# Mutations in a minibinder against a TrmB domain protein

The target was a TrmB N-terminal domain-containing transcription regulator from the Microgenomates group, possibly only one domain of the full protein.

Target sequence: MDKLKHNLNTLGLSEEEISIYITALEQGSTTVLELARITKIPRTTVYLLIDSLTEKGLLQLTADGKKKLYVPASPEELINMATKKRDQLEKSISSLGQELPQLQALYNMSHQKPKIRYYEGIEEVKKIYEDSLSAEKIYFQHMSEKGKELMGEYGETYWALLMQKMIHTKQIIAENDKNRAYIQNESTQRNQMICIPEKYSTNIDYIIYGDNVAFITYKDRVPVGVVISDPEIVHFEKIRFMMVWEKFSGSTIDSGRSALGGLPEMTIKD

Starting binder, a helical miniprotein of 70 residues: MTEEEIERIARIIASNLIAQGGTDLDEASYRAIYDIVVKAAKDPDVKSPARLFRRLAIAFEREFDRQLAQ

Predicted structure:
């Protein structure tokens, strides 16, 4: 049965030390030569193992004339070793418990800052979208065709869930023929959309939901998302979103297409 | 598309209309929604239940918006 060997290993004995100690217990009193013969451990190594076991109190040198004999300690000494290790561990636990308030204070100093979460890969980035479905209102600036391609069928499922849950949206998208047709066919009072000049287009999808702001890139084949959770940062980001929204929202009403074309150029000049 | 998928789409659309209008739908109104979903599901350009739902849900929501503006 190897249960004894497991227990001795837990007490800090190596496999070779265990072999020497068990052999010594079986022999009663023994020599280096006898231990090396029985265990098949090289004689030079047996000397080192004997020194280690002697320091641990598990072997004791005795003299029988001119012969060096090693006598194993009573097996009850193993219980004393285990008890001593347990007592040391209990003291360490108590000491850590007394230090816990100080350790907690150090931990809390670093956790008063905004929480930042990093997502890598398509399945991880989908979790950002899944989490957003708990919000009552979501702000999007989505400019990325690569994002639509990588999301595939999930993109359709996500938008269906937004509609099923009656989540309010504001969406800022790039000005082009495709996106104008999209707005004309897809916008509602609940699901509002505007265009901004295509020159402001980026390869980043941007989402505000609850106390979170998310930035999603679709570099190569691995999408990456960063989510910042902080009410003050989100408040600031909503203000910036709404400044863009208000600047361009009057231009997307059907009565003012020519006005849309002029406004961005005037803004850039300043 | 299966009959179960069609029924699910019709139920969600009806539920959304109830939420917007604040009034239960009678059986005739539900049947009209169901028939519209069935007809739209036969369109060969519709490739998925989610896409069908999105298109129909938008159409009903825009019609509701139009009625409120009057």
């Amino acid at each position: 049965m190897d249960k004894l060997k497991h227990n001795l290993n837990t007490l800090g004995l190596s496999e070779e030390e265990i072999s020497i100690y068990i052999t010594a217990l079986e022999q009663g009193s023994t020599t280096v030569l006898e231990l090396a013969r029985i265990t098949k451990i090289p004689r030079t190594t047996v000397y080192l193992l004997i020194d280690s076991l002697t320091e641990k109190g598990l072997l004791q040198l005795t003299a029988d004339g001119k012969k060096k004999l090693y006598v194993p300690a009573s097996p009850e000494e193993l219980i004393n070793m285990a008890t001593k290790k347990r007592d040391q561990l209990e003291k360490s636990i108590s000491s850590l418990g007394q230090e816990l308030p100080q350790l907690q204070a150090l931990y809390n100093m670093s956790h008063q800052k905004p929480k930042i979460r990093y997502y890598e890969g398509i399945e991880e980035v989908k979790k950002i979208y899944e989490d957003s479905l708990s919000a009552e209102k979501i702000y999007f600036q989505h400019m990325s065709e690569k994002g639509k391609e990588l999301m595939g069928e999930y993109g359709e499922t996500y938008w269906a869930l937004l509609m099923q849950k009656m989540i309010h949206t504001k969406q800022i998208i790039a000005e082009n023929d495709k996106n104008r047709a999209y707005i004309q066919n897809e916008s509602t009072q609940r699901n509002q959309m505007i265009c901004i000049p295509e020159k402001y287009s980026t390869n980043i999808d941007y989402i505000i939901y609850g106390d979170n702001v998310a930035f999603i890139t679709y570099k190569d084949r691995v999408p990456v998302g960063v989510v910042i959770s902080d009410p003050e940062i989100v408040h600031f980001e909503k203000i910036r979103f709404m400044m863009v929204w208000e600047k361009f929202s009057g231009s997307t009403i059907d009565s003012g297409r020519s006005a849309l074309g002029g406004l961005p150029e005037m803004t850039i000049k300043d | 598309m299966t009959e179960e998928e069609i029924e699910r789409i019709a139920r969600i659309i009806a539920s959304n209309l109830i939420a917007q209008g604040g009034t239960d739908l009678d059986e005739a109104s539900y049947r009209a929604i169901y028939d519209i979903v069935v007809k739209a599901a036969k369109d060969p350009d519709v490739k998925s239940p989610a896409r069908l739902f999105r298109r129909l849900a938008i159409a009903f929501e825009r019609e509701f918006d139009r009625q409120l503006a009057q």

The site lay on a helical stretch of the target from E153 to Q164, the loop residue M166, and a second segment that runs from helix (I183 to E186) into loop (S187 to R190). It offered acidic and polar side chains alongside the nonpolar W159, A160, M163 and M166.

All structures and binding outcomes here were predicted by a computer model, and none was measured. Each step mutated the reference, meaning the best design up to that point, and was compared with it. The first reference was the starting binder, which the model could not place on the target with confidence.

Step 1. R62->Q replaced a long, positively charged side chain in binder helix 3 with a shorter, neutral one. With the reference unplaced, R62 had no known partners. Predicted affinity decreased, and the mutation was dropped. The variant had no reliable pose either, so no contact could explain the loss.

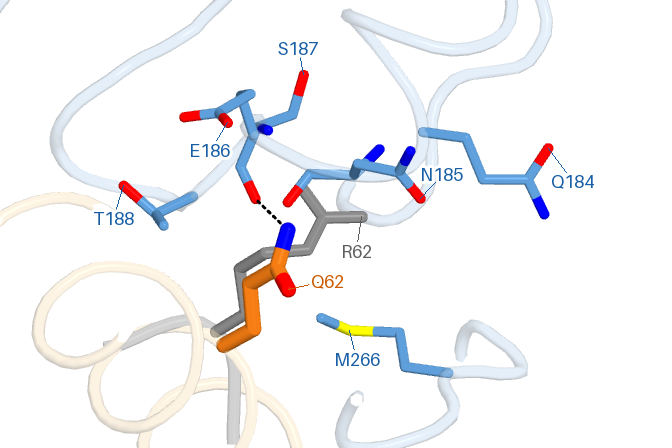
R62->Q, with the old side chain in gray, the new one in orange and the target's residues, including Q184 to T188, in blue. Each close-up shows one of several predicted models, with close polar atoms joined by dashes; some don't hold up in repeat predictions, and the text doesn't count them.

Step 2. R51->K kept a positive charge near the start of binder helix 3 but exchanged the broad guanidinium group for a compact amine. What R51 touched was likewise unknown. The variant came out behind in the prediction and was set aside. Its placement stayed uncertain, and keeping the charge had not been enough to match the reference.

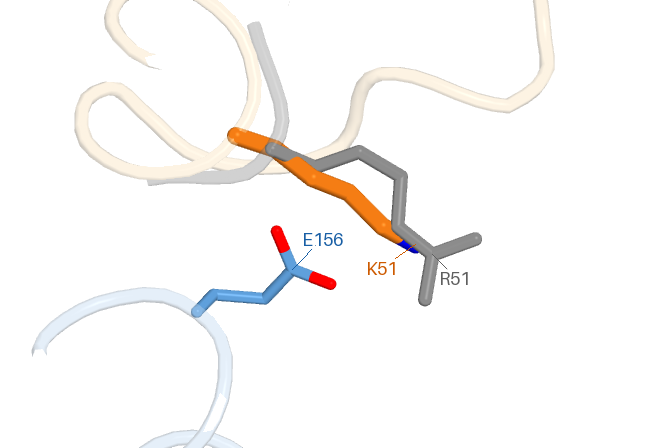
R51->K beside target residue E156.

Step 3. D65->P put proline late in binder helix 3, in place of an aspartate with no established contacts. The change was expected to hurt binding and was not kept. No dependable pose emerged. Proline lacks a backbone NH and tends to break helices, which may have added to the cost of removing the aspartate.

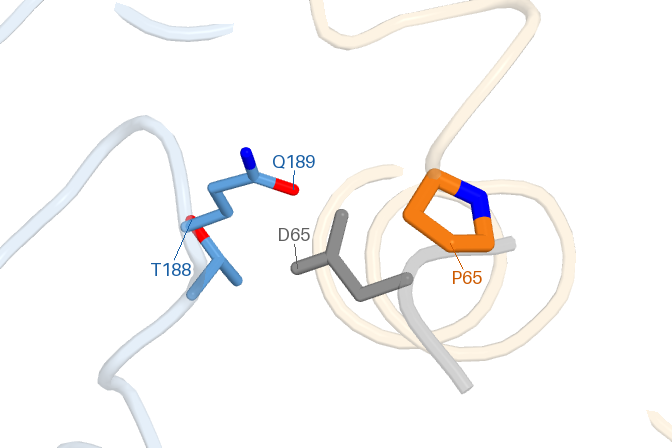
D65->P with target residues T188 and Q189.

Step 4. E61->K reversed a charge in binder helix 3, at a position whose partners could not yet be assigned. By the model, this variant was less likely to bind, so E61 stayed. The complex remained too uncertain to show whether the lysine met repulsion or a useful attraction had been removed.

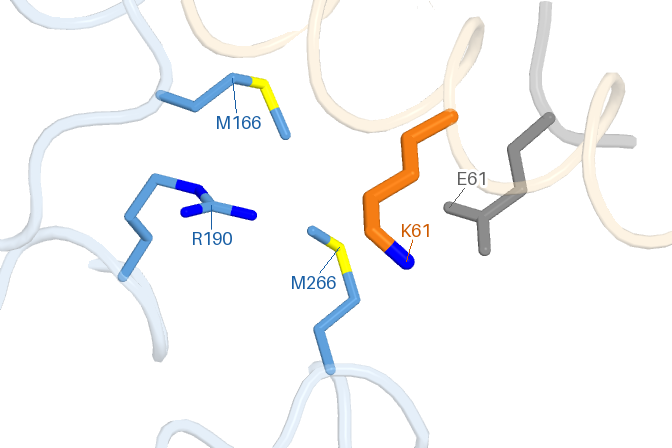
E61->K with target residues M166, R190 and M266.

Step 5. R54->E made the opposite reversal, from positive to negative, in the middle of binder helix 3. R54 also had no trustworthy contacts. The result was a predicted loss, and the mutation was discarded. Another carboxylate might be unwelcome at a site rich in glutamates, but there was no firm pose to test that idea against.

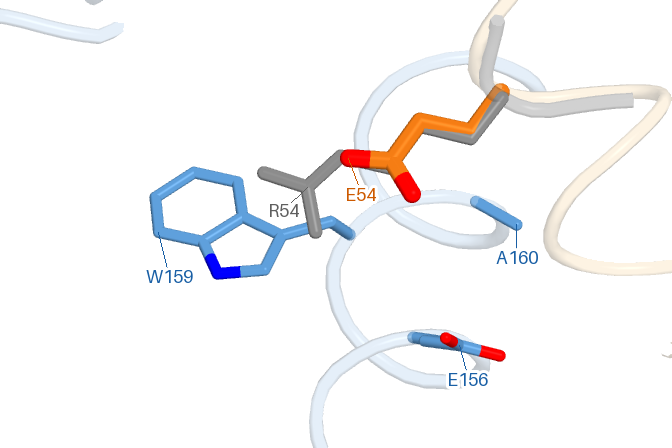
R54->E with target residues E156, W159 and A160.

Step 6. R54->K and I58->V shortened two side chains a turn apart on binder helix 3, preserving the charge of one and the branched, nonpolar character of the other. Neither original residue had defined partners. The pair lowered predicted affinity and was rejected. The binder was still not convincingly placed, and the loss could not be assigned to either mutation.

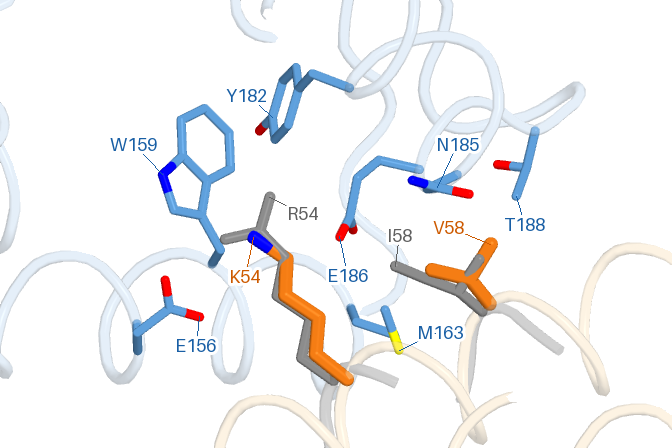
R54->K and I58->V with target residues including E156, W159, M163 and E186.

Step 7. R62->A cut the binder's arginine, its contacts still undefined, back to a methyl group. The model put this variant behind the reference, which was retained. Again the pose was unresolved. Alanine suits helices well, so the loss more plausibly came from removing the arginine's side chain than from weakening the helix.

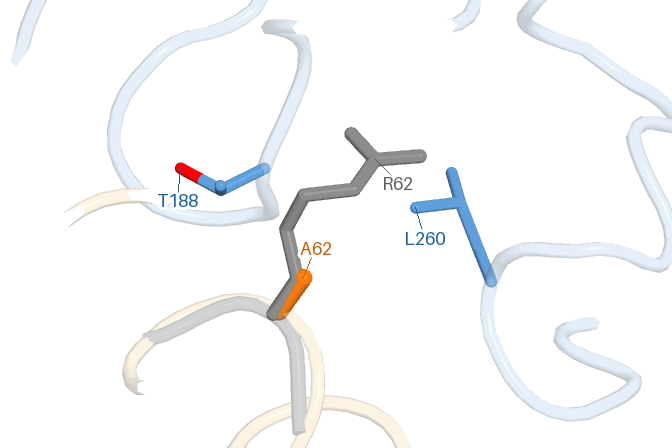
R62->A with target residues T188 and L260.

Step 8. R62->N tried a short amide at the same binder position, again with no known contacts to compare. It was expected to hurt, and the arginine remained. This variant also lacked a credible pose. Glutamine, alanine and asparagine had now all trailed arginine, suggesting that its length, its charge or both mattered.

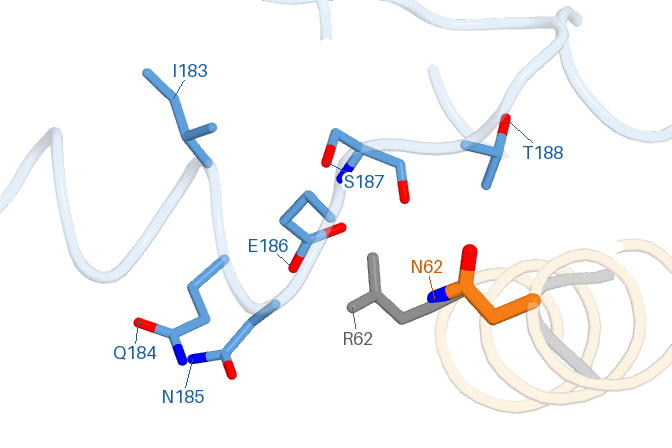
R62->N with target residues I183 to T188.

Step 9. Q20->F exchanged a polar residue at the end of binder helix 1 for an aromatic one. Q20 had no assignable contacts. Predicted affinity increased, and the variant became the reference. The model could now place the binder, with helix 3 against the site, yet F20 made no persistent contact with the target. The contacts therefore did not explain the gain. The ring may have acted indirectly, by steadying the binder's own fold.

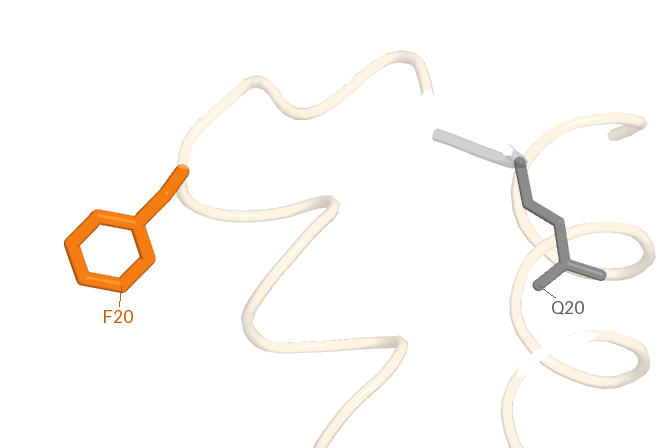
Q20->F, with no target residue near enough to be drawn.

Step 10. R8->Q in binder helix 1 and R54->N in helix 3 replaced two arginines with neutral amides. R8 had no lasting contact with the target. R54 formed salt bridges with the target's E156 and E186, lay against W159 and hydrogen-bonded to Y182. The double mutant came out ahead in the prediction, and both mutations were carried forward. Q8 also stayed clear of the target. N54 gave up the salt bridges but hydrogen-bonded to E156 and to the backbone at E156 and A160, while packing against W159 and A160. A short, neutral amide may fit close against this target helix in a way that the longer, charged residues tried here did not. However, no variant separated N54 from Q8, so the gain belonged to the pair.

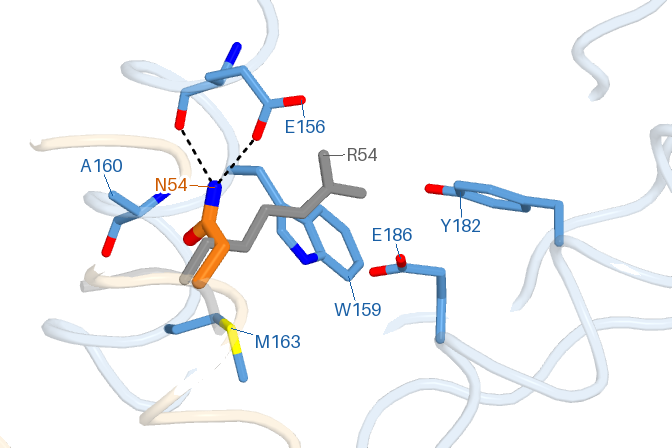
R54->N with target residues including E156, W159, A160, Y182 and E186.

Step 11. D65->E lengthened an acidic side chain of the binder by one methylene. In the reference, D65 rested against the target's Q189. The prediction was a large loss, and the mutation was dropped. The model no longer settled on a pose. Since the charge was unchanged, the likely issue was reach or shape, with the shorter aspartate fitting this loop better.

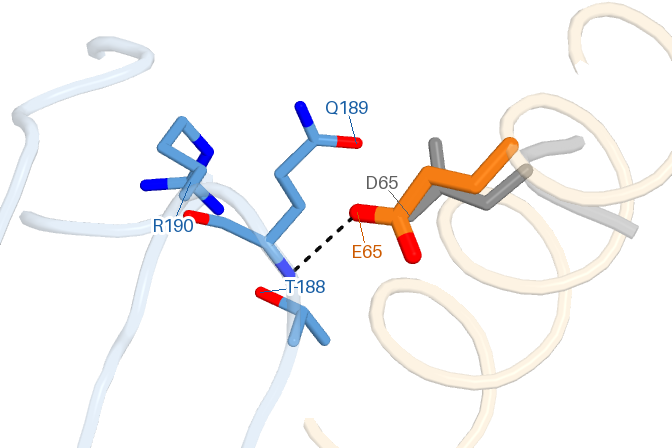
D65->E with target residues T188, Q189 and R190.

Step 12. R62->Q was tried again, now on the reference carrying F20, Q8 and N54. Here the binder's R62 hydrogen-bonded to the target backbone at Q184, N185 and S187 and packed against N185. The variant was far less likely to bind, by the model, and was rejected. Confidence in the pose was lost as well. Backbone carbonyls at the end of a helix are good acceptors for a guanidinium group, which can serve several at once. A shorter, neutral side chain probably could not do the same, which would also fit the alanine and asparagine results.

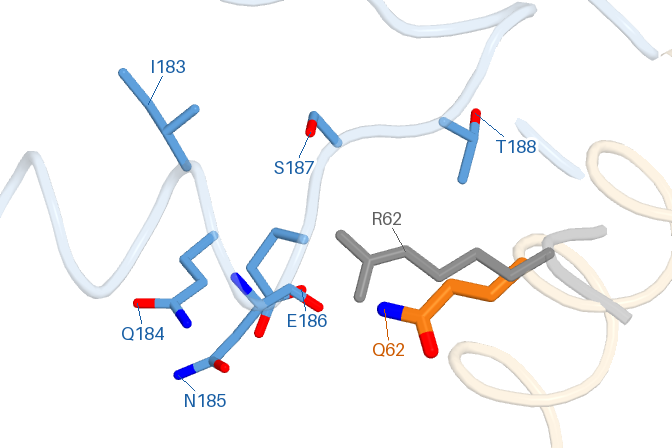
R62->Q with target residues I183 to T188.

Step 13. A50->I placed a larger, branched side chain at the start of binder helix 3, where the alanine touched the target's E156. This was a predicted gain, and I50 entered the reference. The isoleucine lay against both E156 and T157. Elsewhere, the binder's L25 gained packing against the target's M166, while the binder's S48 lost its hydrogen bond to E153. Glutamate and threonine both have nonpolar carbons that an isoleucine can cover, and the added packing may have outweighed the lost bond. The distant change at L25 suggested a small shift in how the whole binder sat.

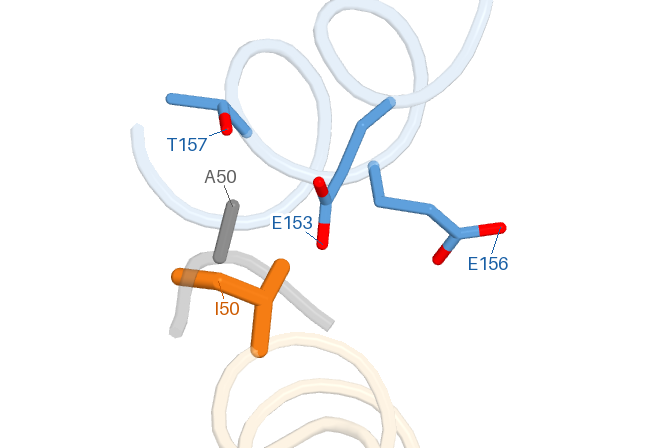
A50->I with target residues E153, E156 and T157.

Step 14. R62->Q and D65->E were made together on the reference containing I50. The binder's R62 hydrogen-bonded to the target backbone at Q184 and S187 and leaned on N185, while D65 touched Q189 and hydrogen-bonded to its backbone. Predicted affinity decreased sharply, and neither mutation was kept. There was no reliable pose from which to read new contacts. Both residues held the same short stretch of target, but this step alone could not divide the loss between them.

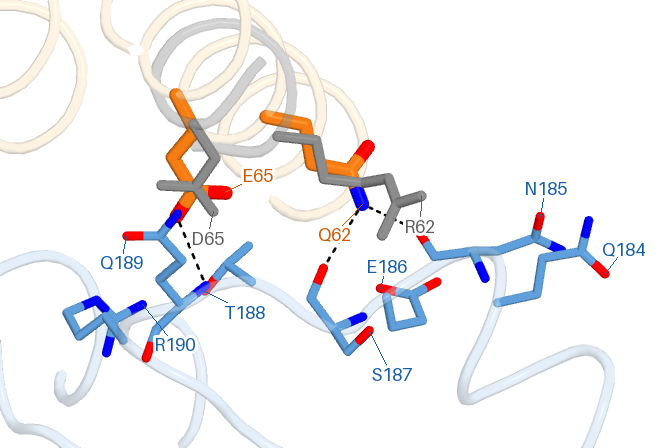
R62->Q and D65->E with target residues Q184 to R190.

Step 15. D65->E was made alone on the same reference, replacing the aspartate that packed against the target's Q189 and bonded to its backbone. The variant fell behind in the prediction, though less steeply than in step 11, and D65 was retained. This time the pose held. E65 kept both interactions with Q189 and also touched T188, so the contacts did not account for the loss. The longer side chain may have made the same bond with poorer geometry or a greater loss of flexibility.

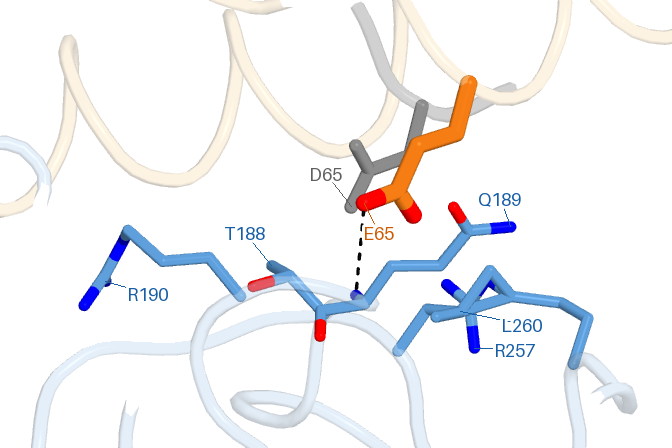
D65->E with target residues including T188, Q189 and R190.

Step 16. R62->Q was made alone on that reference, removing the arginine that bonded to the target backbone at Q184 and S187 and touched N185. It was expected to hurt binding severely and was discarded. The binder again could not be placed with confidence. This mutation was thus enough to produce a large loss like that of step 14, supporting the inference that R62 anchored this end of the helix.

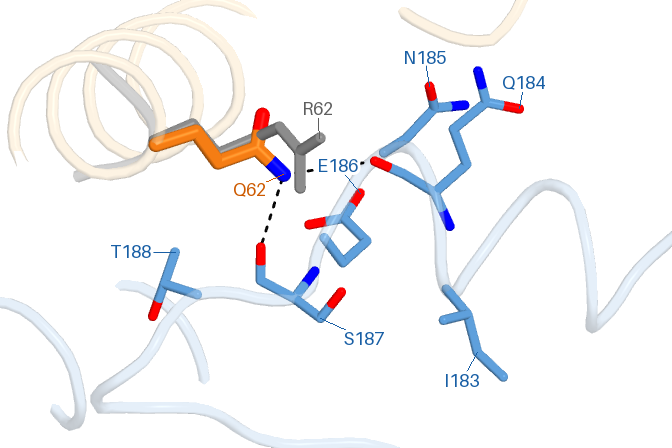
R62->Q with target residues I183 to T188, including Q184, N185 and S187.

The best design was the reference established in step 13, carrying R8->Q, Q20->F, A50->I and R54->N. It came out far ahead of the starting binder in the prediction, and its modelled interface was confident.

Final sequence: MTEEEIEQIARIIASNLIAFGGTDLDEASYRAIYDIVVKAAKDPDVKSPIRLFNRLAIAFEREFDRQLAQ

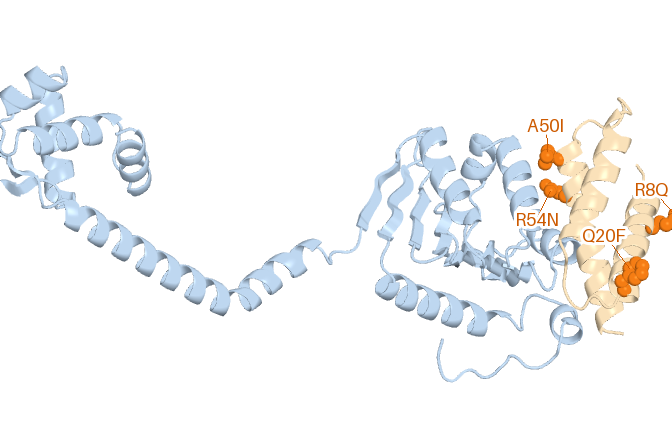
The whole final complex, with the target in pale blue, the binder in pale orange and the side chains that differ from the start as orange spheres.

The predictions favored a binder that laid helix 3 across both segments of the site. At one end, they preferred a branched nonpolar residue at binder position 50, covering the target's E156 and T157, next to R51 in a salt bridge with E156. In the middle, the favored design had the short amide N54 bonding to the target helix, although it was only tested together with Q8. Around it, the binder's F53 packed against A160 and Q164, A57 against M163, and I58 against M163 and E186. From outside helix 3, L25 covered M166 and R190, and Y30 covered M163, Q164 and M166. Of these packing residues, only I58 was varied, and never alone.

At the other end, the predictions favored arginine at binder position 62 for the target backbone at Q184 and S187, aspartate at 65 for the backbone at Q189, and glutamate at 61 to pair with R190 and bond to T188. Phenylalanine at 20 was also preferred, despite lying away from the target.

The changes the model disfavored most consistently were shorter, neutral residues at 62 and glutamate at 65. Proline at 65, lysine at 51 or 61, glutamate at 54 and the K54/V58 pair also lost in the prediction, but only on the starting binder, whose pose was uncertain. Matching a residue's charge was no guarantee of matching its predicted affinity, and side-chain length appeared especially important where the binder met the target's backbone.